Engineer: The target is a beta-galactosidase C-terminal domain-containing protein from Streptomyces poonensis, possibly just one domain of it, and the binder is a nanobody.

Target sequence: MHEVPRGVEVTESHTESDSFLFFLNHLDEPVTLELRRAGTDALSGRTLAGGDMVRLDAAGVLMLRSRPTTERH

Starting design: QVQLVESGGGSVQPGGSLRLSCVVSGYTSSIQLIGWFRQVPGKGLEWVSGILPRTGNTYYADSVKGRFTISQDNAKNTVYLQMNSLKPEDTAMYYCAAATLGPSGGVRFAYWGKGTQVTVSS

Predicted complex (target, then binder):
């Protein structure tokens, strides 16, 4: 369960090899959230770490791909 | 400018299928992500599925995974959502939306269609 600011939708999805999180800011103003896991931004290819602060513009989106926790290392 | 026009909605019995179409026009090369969303009147908007036009990579909410398939036909500038095994809880207004880079460099859903209604009832 990911704790997110009010107005941000979070949806989690899994494949056999990846976990995927979709964050959408439904507000008409920017919001900042703290990531709870590391991963790759599927849109930019950039690597992000757990604890990173991410800013979402109004209607902004982050699609975060990560390995399942059982494959961490 | 990007414009999106949905079609293909309608009424169907549980277990039935529908295919939604989203015809995209304008500066389509600027689009980073096309998504389908749905909304029940009086409820919040829910993300359903997305496709990255450049790579063809597809993504689904767990609630529709295995039942819905997003695809694209670049020659027709159209994104499809094939909806199989429909359930009453899939009843909603379905919107397609395009996400582009915003002024601050983040990706945001800036362009929305007007929606197409899907009704699943016995």
């Amino acid at each position: 369960m990911h704790e997110v600011p009010r107005g941000v939708e979070v949806t989690e999805s899994h494949t056999e090899s990846d976990s995927f999180l979709f964050f959408l800011n439904h507000l008409d103003e920017p919001v900042t959230l703290e990531l709870r896991r590391a991963g790759t931004d599927a849109l930019s290819g950039r690597t992000l770490a757990g604890g990173d602060m991410v800013r979402l513009d109004a209607a902004g989106v982050l699609m975060l791909r990560s390995r399942p926790t059982t494959e961490r290392h | 400018q990007v414009q999106l026009v949905e079609s293909g909605g309608g009424s169907v019995q549980p277990g039935g299928s529908l295919r939604l179409s989203c015809v995209v026009s304008g500066y389509t090369s600027s689009i980073q992500l096309i998504g389908w969303f749905r909304q029940v009147p009086g409820k919040g908007l829910e993300w359903v599925s997305g496709i990255l036009p450049r790579t063809g990579n597809t993504y689904y909410a767990d609630s529709v995974k295995g039942r819905f398939t997003i695809s694209q036909d670049n020659a027709k500038n159209t994104v499809y959502l094939q909806m199989n095994s429909l359930k009453p809880e899939d009843t909603a207004m379905y919107y397609c939306a395009a996400a582009t880079l915003g002024p601050s460099g983040g990706v945001r859903f800036a362009y929305w269609g007007k929606g197409t209604q899907v009704t699943v009832s016995s």

How does the nanobody sit?

Analyst: Every structure and binding effect here is a computational prediction, with no laboratory measurement behind it. Numbering runs sequentially along each chain, without an antibody scheme.

The nanobody covers a largely hydrophobic set of target strands. Its framework residues F37 and W47, with L33 in CDR1, Y59 in CDR2 and F109 in CDR3, lie over the target's F20, F22, L24, V61 and M63. In CDR3, V107 and F109 make backbone hydrogen bonds with the target's V61 and A59. Framework residues D62 and K65 hydrogen-bond to the target's S13.

Engineer: The first trial is N57Q in CDR2, where the binder's asparagine just grazes the target's R65. What happens?

Analyst: It scores about level with the starting design, which remains the current lead. The longer glutamine finds no lasting contact, suggesting that this position contributes little.

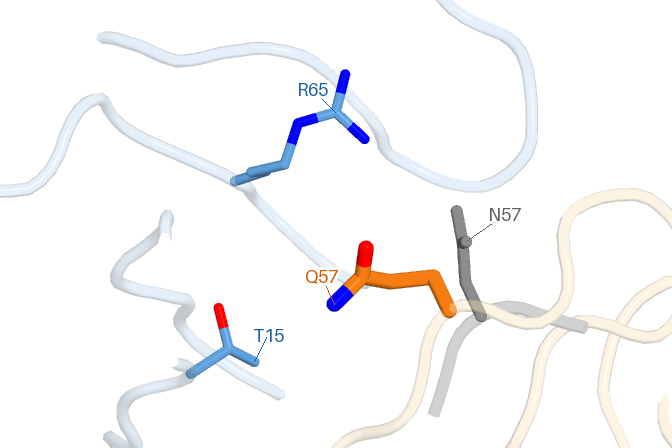
N57Q near target T15 and R65, with the old side chain gray, the new one orange and target residues blue. Here and below, any dashes link polar atoms that lie close in one sampled model; some don't hold up in repeat predictions, and the text doesn't count them.

Engineer: What about V107F with R108Q in CDR3? Besides its backbone bond, V107 rests against the target's L43 and V61, while R108 skims target residues D57 through V61.

Analyst: The pair is predicted to weaken binding, and the complex cannot be modelled reliably. Phenylalanine may crowd the backbone pairing, or the arginine may be missed; the effects can't be separated.

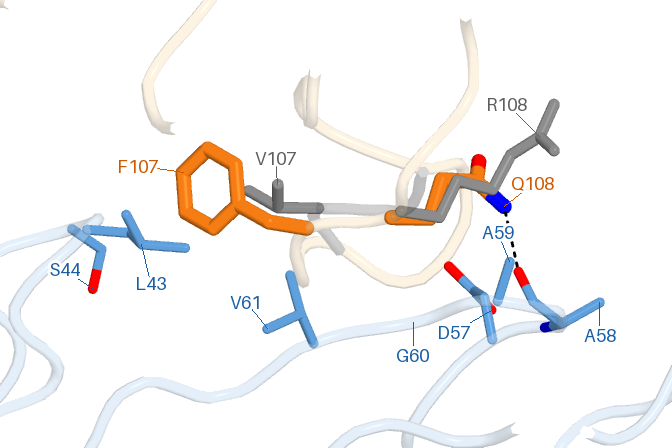
V107F and R108Q beside target L43, S44 and D57 through V61.

Engineer: Also in CDR3, take A99S and S104G. A99 lightly touches the target's V61, and S104 hydrogen-bonds to its D57.

Analyst: Predicted affinity is far lower, with no dependable binding arrangement. Glycine removes a hydroxyl and adds flexibility, while serine puts a polar group near a hydrophobic residue. Either could be costly.

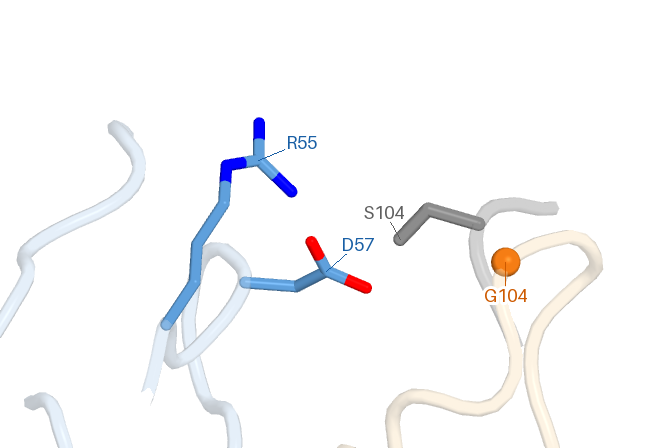
S104G laid onto the earlier pose, near target R55 and D57.

Engineer: And G106P with F109Y? G106 brushes the target's D57, and the F109 ring lies against its F22, L24 and V61.

Analyst: That variant scores far below the current lead, and its placement is uncertain. Tyrosine may push a hydroxyl into a nonpolar patch, and proline may deny the loop a bend that glycine allows.

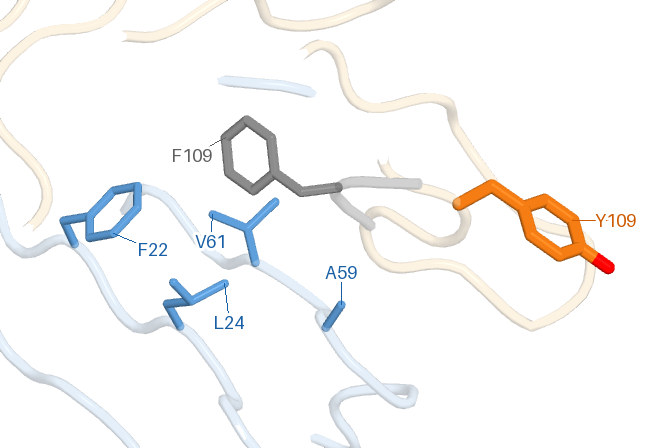
F109Y laid onto the earlier pose, among target F22, L24, A59 and V61.

Engineer: Next come Q32R in CDR1, T55D in CDR2 and V107D. Q32 only grazes the target's L43, T55 has no regular partner, and V107 contacts L43 and V61.

Analyst: Together they are predicted to strengthen binding, and all three enter the current lead. R32 hydrogen-bonds to the backbone of target L43, while D55 stays unengaged. D107 keeps the L43 contact and the backbone bond to V61, but sits near the target's like-charged D41. Arginine's reach may explain the gain, though no edit is isolated here.

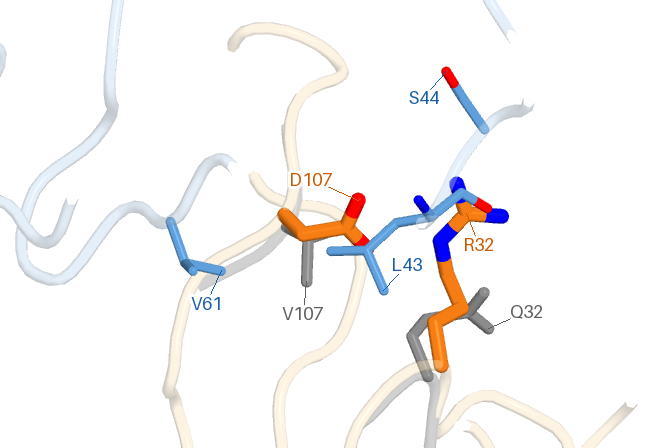
V107D and Q32R with target L43, S44 and V61.

Engineer: Suppose R32S follows, replacing the arginine that bonds to the target's L43 backbone.

Analyst: It is a much poorer predicted binder, with no trustworthy pose. As a lone edit, it shows that the design depends on this position. Serine is probably too short to reach L43 as arginine does.

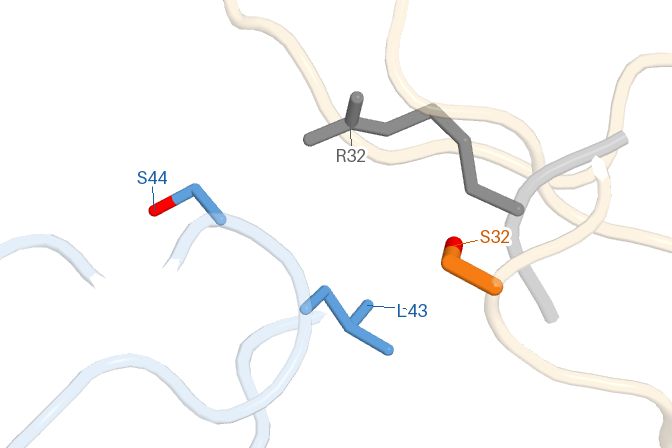
R32S beside target L43 and S44.

Engineer: The binder's P103, in CDR3, leans against the target's D57. How does P103I fare?

Analyst: Predicted affinity is lower. Isoleucine makes no persistent contact, and although the binder's R108 gains a hydrogen bond to the backbone of target A58, that evidently doesn't compensate. Proline's ring may hold the loop in a shape that meets D57.

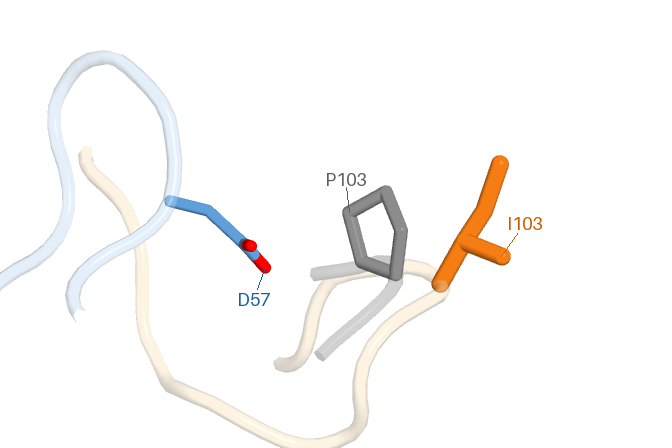
P103I near target D57.

Engineer: And P103N, putting a polar side chain where that proline meets D57?

Analyst: This is predicted to bind far more weakly, and the model settles on no convincing complex. Asparagine could in principle hydrogen-bond to aspartate, but both a polar and a nonpolar replacement lose ground, which points to proline's backbone restraint.

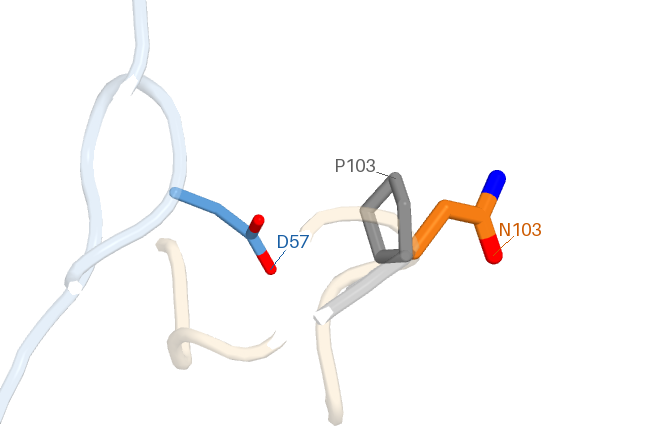
P103N laid onto the earlier pose, near target D57.

Engineer: Consider L33G, G102M and D107Y. L33 contacts the target's L43, V61 and M63. G102, in CDR3, brushes D57, and D107 sits against L43, backbone-bonded to V61.

Analyst: The combination scores far below the current lead, leaving no reliable contacts to read. Glycine strips away a hydrophobic side chain while the other edits add bulk to CDR3, so either lost packing or crowding is plausible.

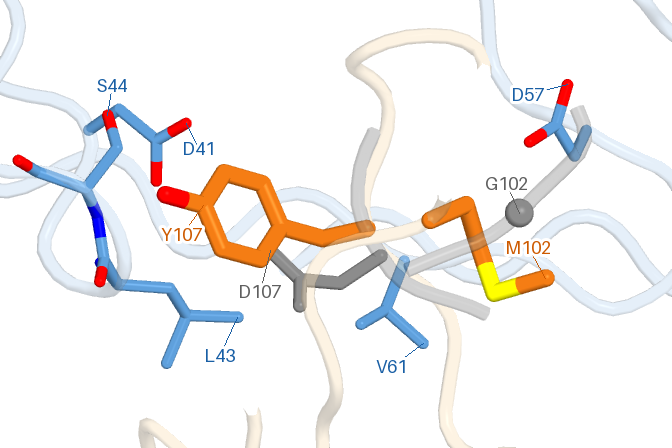
D107Y and G102M with target D41, L43, S44, D57 and V61.

Engineer: What of L33Y, Y59Q and F109E? L33 has those same contacts. Y59 lies on the target's F20 and M63 and hydrogen-bonds to R65, and F109 covers F22, L24 and V61.

Analyst: They are predicted to weaken binding greatly, and the pose becomes uncertain. Two aromatic contacts go at once, and glutamate would bring a charge into hydrophobic surroundings. That seems a likely cost, though the bulkier residue at 33 may also matter.

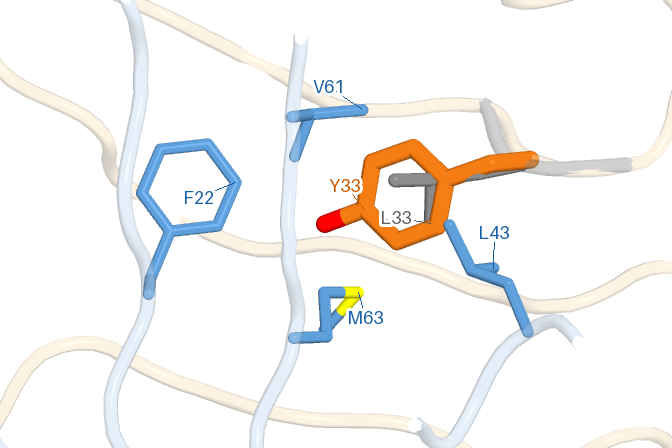
L33Y laid onto the earlier pose, with target F22, L43, V61 and M63.

Engineer: Now T100V and S104Q, both in CDR3. T100 makes no consistent target contact, and S104 hydrogen-bonds to the target's D57, including through backbone.

Analyst: This is a better predicted binder, so both edits join the current lead. V100 remains off the target, and Q104 rests against D57 without those hydrogen bonds. Elsewhere, R108 gains the bond to the target's A58 backbone, and L33 loses its contact with V61. CDR3 may be settling more favorably, but neither edit can claim the credit alone.

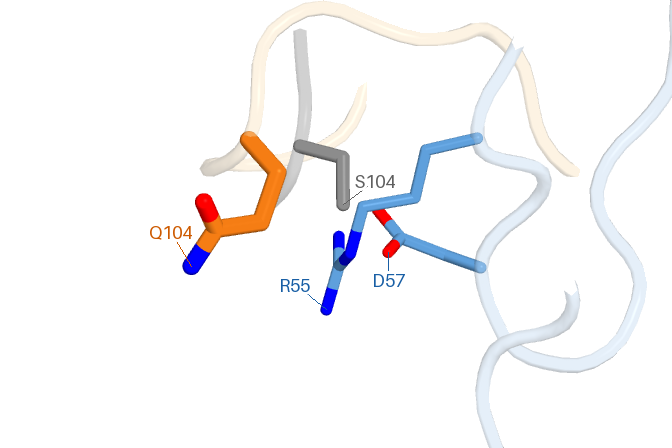
S104Q near target R55 and D57.

Engineer: How about F109W alone? The phenylalanine sits on the target's F22, L24 and V61, backbone-bonded to A59.

Analyst: Predicted affinity is much lower, and no credible pose emerges. Tryptophan is also aromatic and largely nonpolar, so the likely problem is fit: its larger ring system may not go where phenylalanine does.

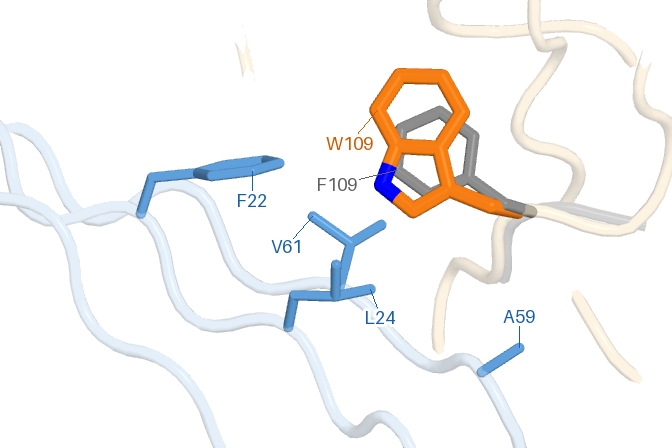
F109W with target F22, L24, A59 and V61.

Engineer: Then R32L, exchanging the arginine bonded to the target's L43 backbone for a hydrophobic residue?

Analyst: It scores far below the current lead and cannot be placed with confidence. Leucine might seem a natural neighbor for L43, but like serine it lacks arginine's length and charge, and either feature could matter.

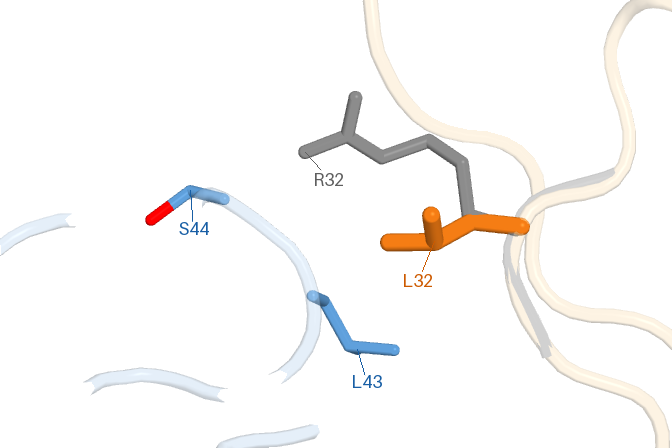
R32L laid onto the earlier pose, beside target L43 and S44.

Engineer: Take R32Y, L52I and F109W together. R32 has its bond to the target's L43, L52 in CDR2 contacts A42 and L43, and F109 occupies the patch around F22.

Analyst: The variant is predicted to bind much more weakly, without a well-defined complex. F109W already does that by itself, so this says little about tyrosine at 32 or isoleucine at 52.

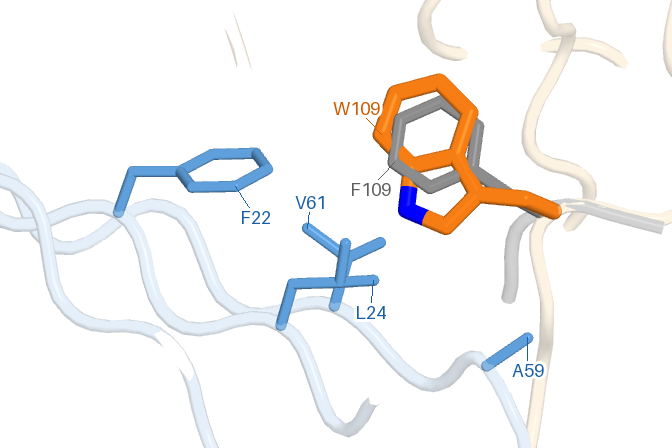
F109W laid onto the earlier pose, with target F22, L24, A59 and V61.

Engineer: The binder's D107 touches the target's L43 and bonds to the V61 backbone, with negatively charged D41 nearby. What does D107L do?

Analyst: It is predicted to weaken binding sharply, and the pose is no longer dependable. Removing a like charge and adding hydrophobic surface sounds helpful, so the contacts don't explain this. Aspartate may support the loop's shape, or leucine may be too bulky where the smaller valine once fitted.

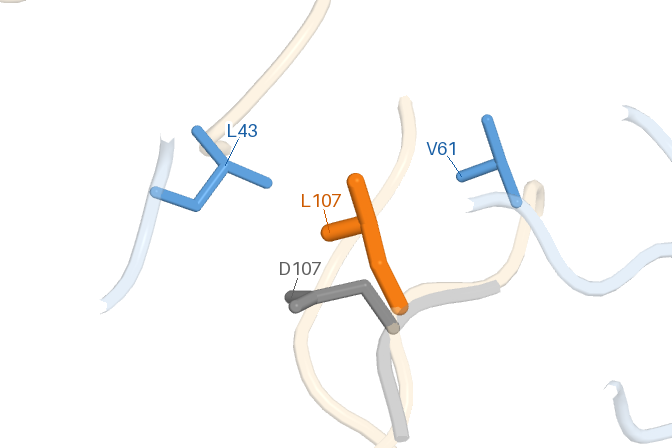
D107L beside target L43 and V61.

Engineer: And Y59N with D107N? Y59 covers the target's F20 and M63, and D107 is still against L43, close to D41.

Analyst: That is a far poorer predicted binder, with an unresolved position on the target. Asparagine at 107 keeps roughly aspartate's size without its charge, but losing the ring at 59 could account for the drop, so the charge's role stays open.

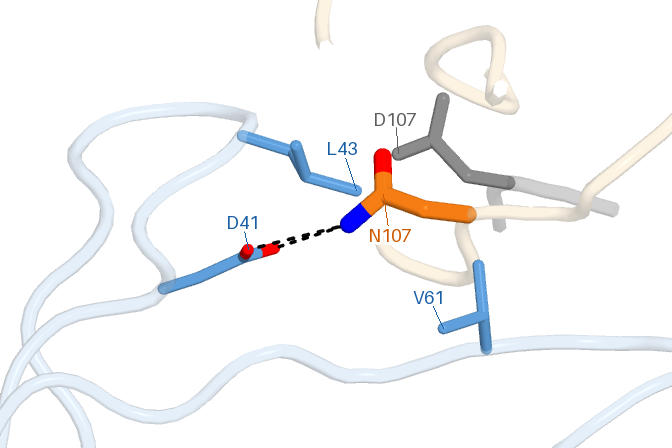
D107N with target D41, L43 and V61.

Engineer: What about L52F, Y59F and D107Y? L52 meets the target's A42 and L43, Y59 meets F20 and M63, and D107 adjoins L43 and V61.

Analyst: Predicted affinity is far lower, and the modelled placement is unreliable. Two larger rings would arrive around L43, which suggests crowding. The lost hydroxyl at 59 can't be judged separately.

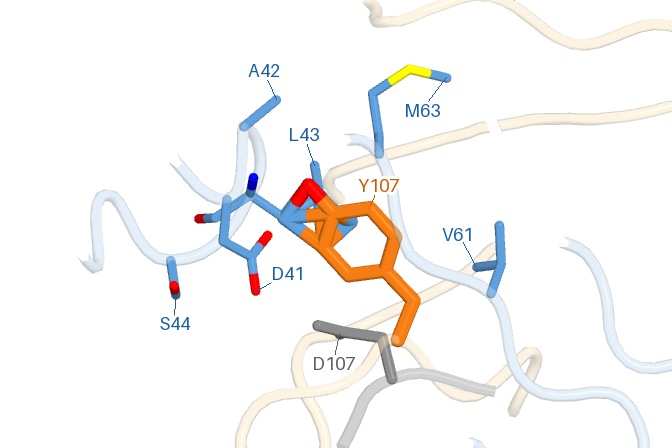
D107Y among target D41, A42, L43, S44, V61 and M63.

Engineer: Consider L33A with R54T. L33 now rests on the target's L43, which R54 in CDR2 only brushes.

Analyst: The pair scores below the current lead. A33 makes only glancing contact with the target's L43 and M63, and T54 has no stable partner. Thinner hydrophobic packing is a reasonable explanation, though losing the arginine may contribute.

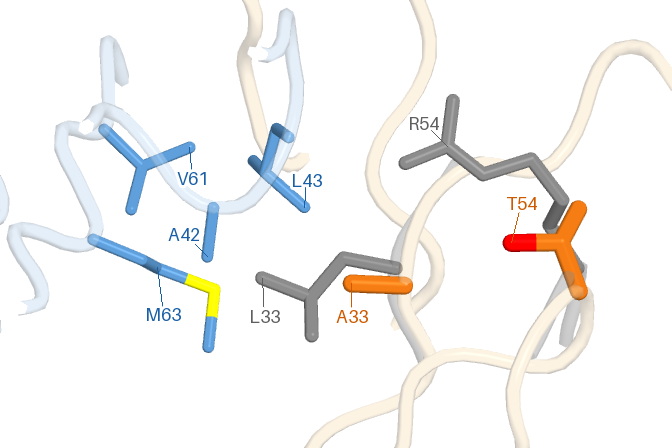
L33A and R54T with target A42, L43, V61 and M63.

Engineer: And L52V, shortening the binder's leucine that lies against the target's A42 and L43?

Analyst: It is predicted to bind more tightly and becomes the current lead. V52 touches A42 and L43 only lightly, while the binder's W47 gains contact with the target's M63. The smaller side chain may let the surfaces seat better. R32 also loses its hydrogen bond while still lying against L43, so that bond is unlikely to be arginine's whole value.

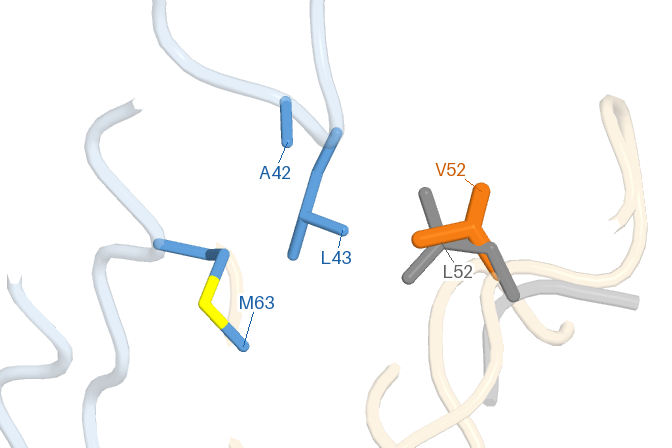
L52V with target A42, L43 and M63.

Engineer: Which design comes out best overall?

Analyst: That one, carrying Q32R, L52V, T55D, T100V, S104Q and V107D. It scores far above the starting design, and its interface is predicted with confidence.

Final design: QVQLVESGGGSVQPGGSLRLSCVVSGYTSSIRLIGWFRQVPGKGLEWVSGIVPRDGNTYYADSVKGRFTISQDNAKNTVYLQMNSLKPEDTAMYYCAAAVLGPQGGDRFAYWGKGTQVTVSS

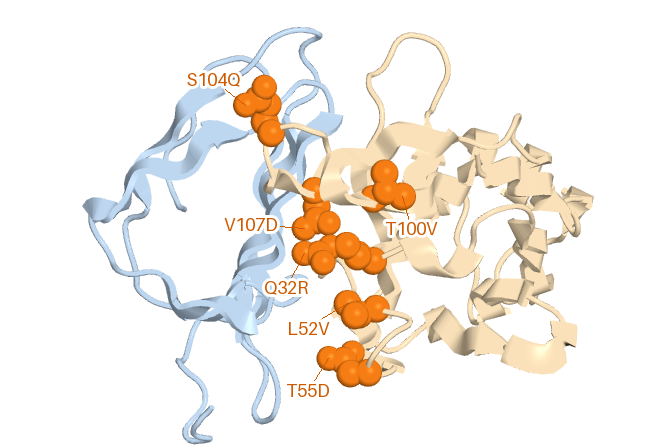
The whole final complex, with the target pale blue, the binder pale orange and side chains that differ from the start as orange spheres.

Engineer: So what does this target want from a binder?

Analyst: The predictions favor aromatic cover for its hydrophobic strands, supplied by the binder's F37, W47, Y59 and F109. Phenylalanine suits 109, where tryptophan appears too large; F37 and W47 are untested. Around the target's L43, they favor arginine at binder position 32, probably leucine at 33, and valine over leucine at 52.

In CDR3, they favor proline at 103 and aspartate over leucine at 107, despite the target's nearby D41. Backbone bonds from 107 and 109 to the target's V61 and A59 persist from start to finish, as do the bonds from the binder's D62 and K65 to S13. Glutamine at 104 is compatible with higher predicted affinity, though never tried alone.

Avoid serine or leucine at 32 and replacing the proline at 103. On the weaker evidence of combined edits, also avoid bulky rings around the target's L43, very small residues at 33, and trading the rings at 59 or 109 for polar or charged side chains.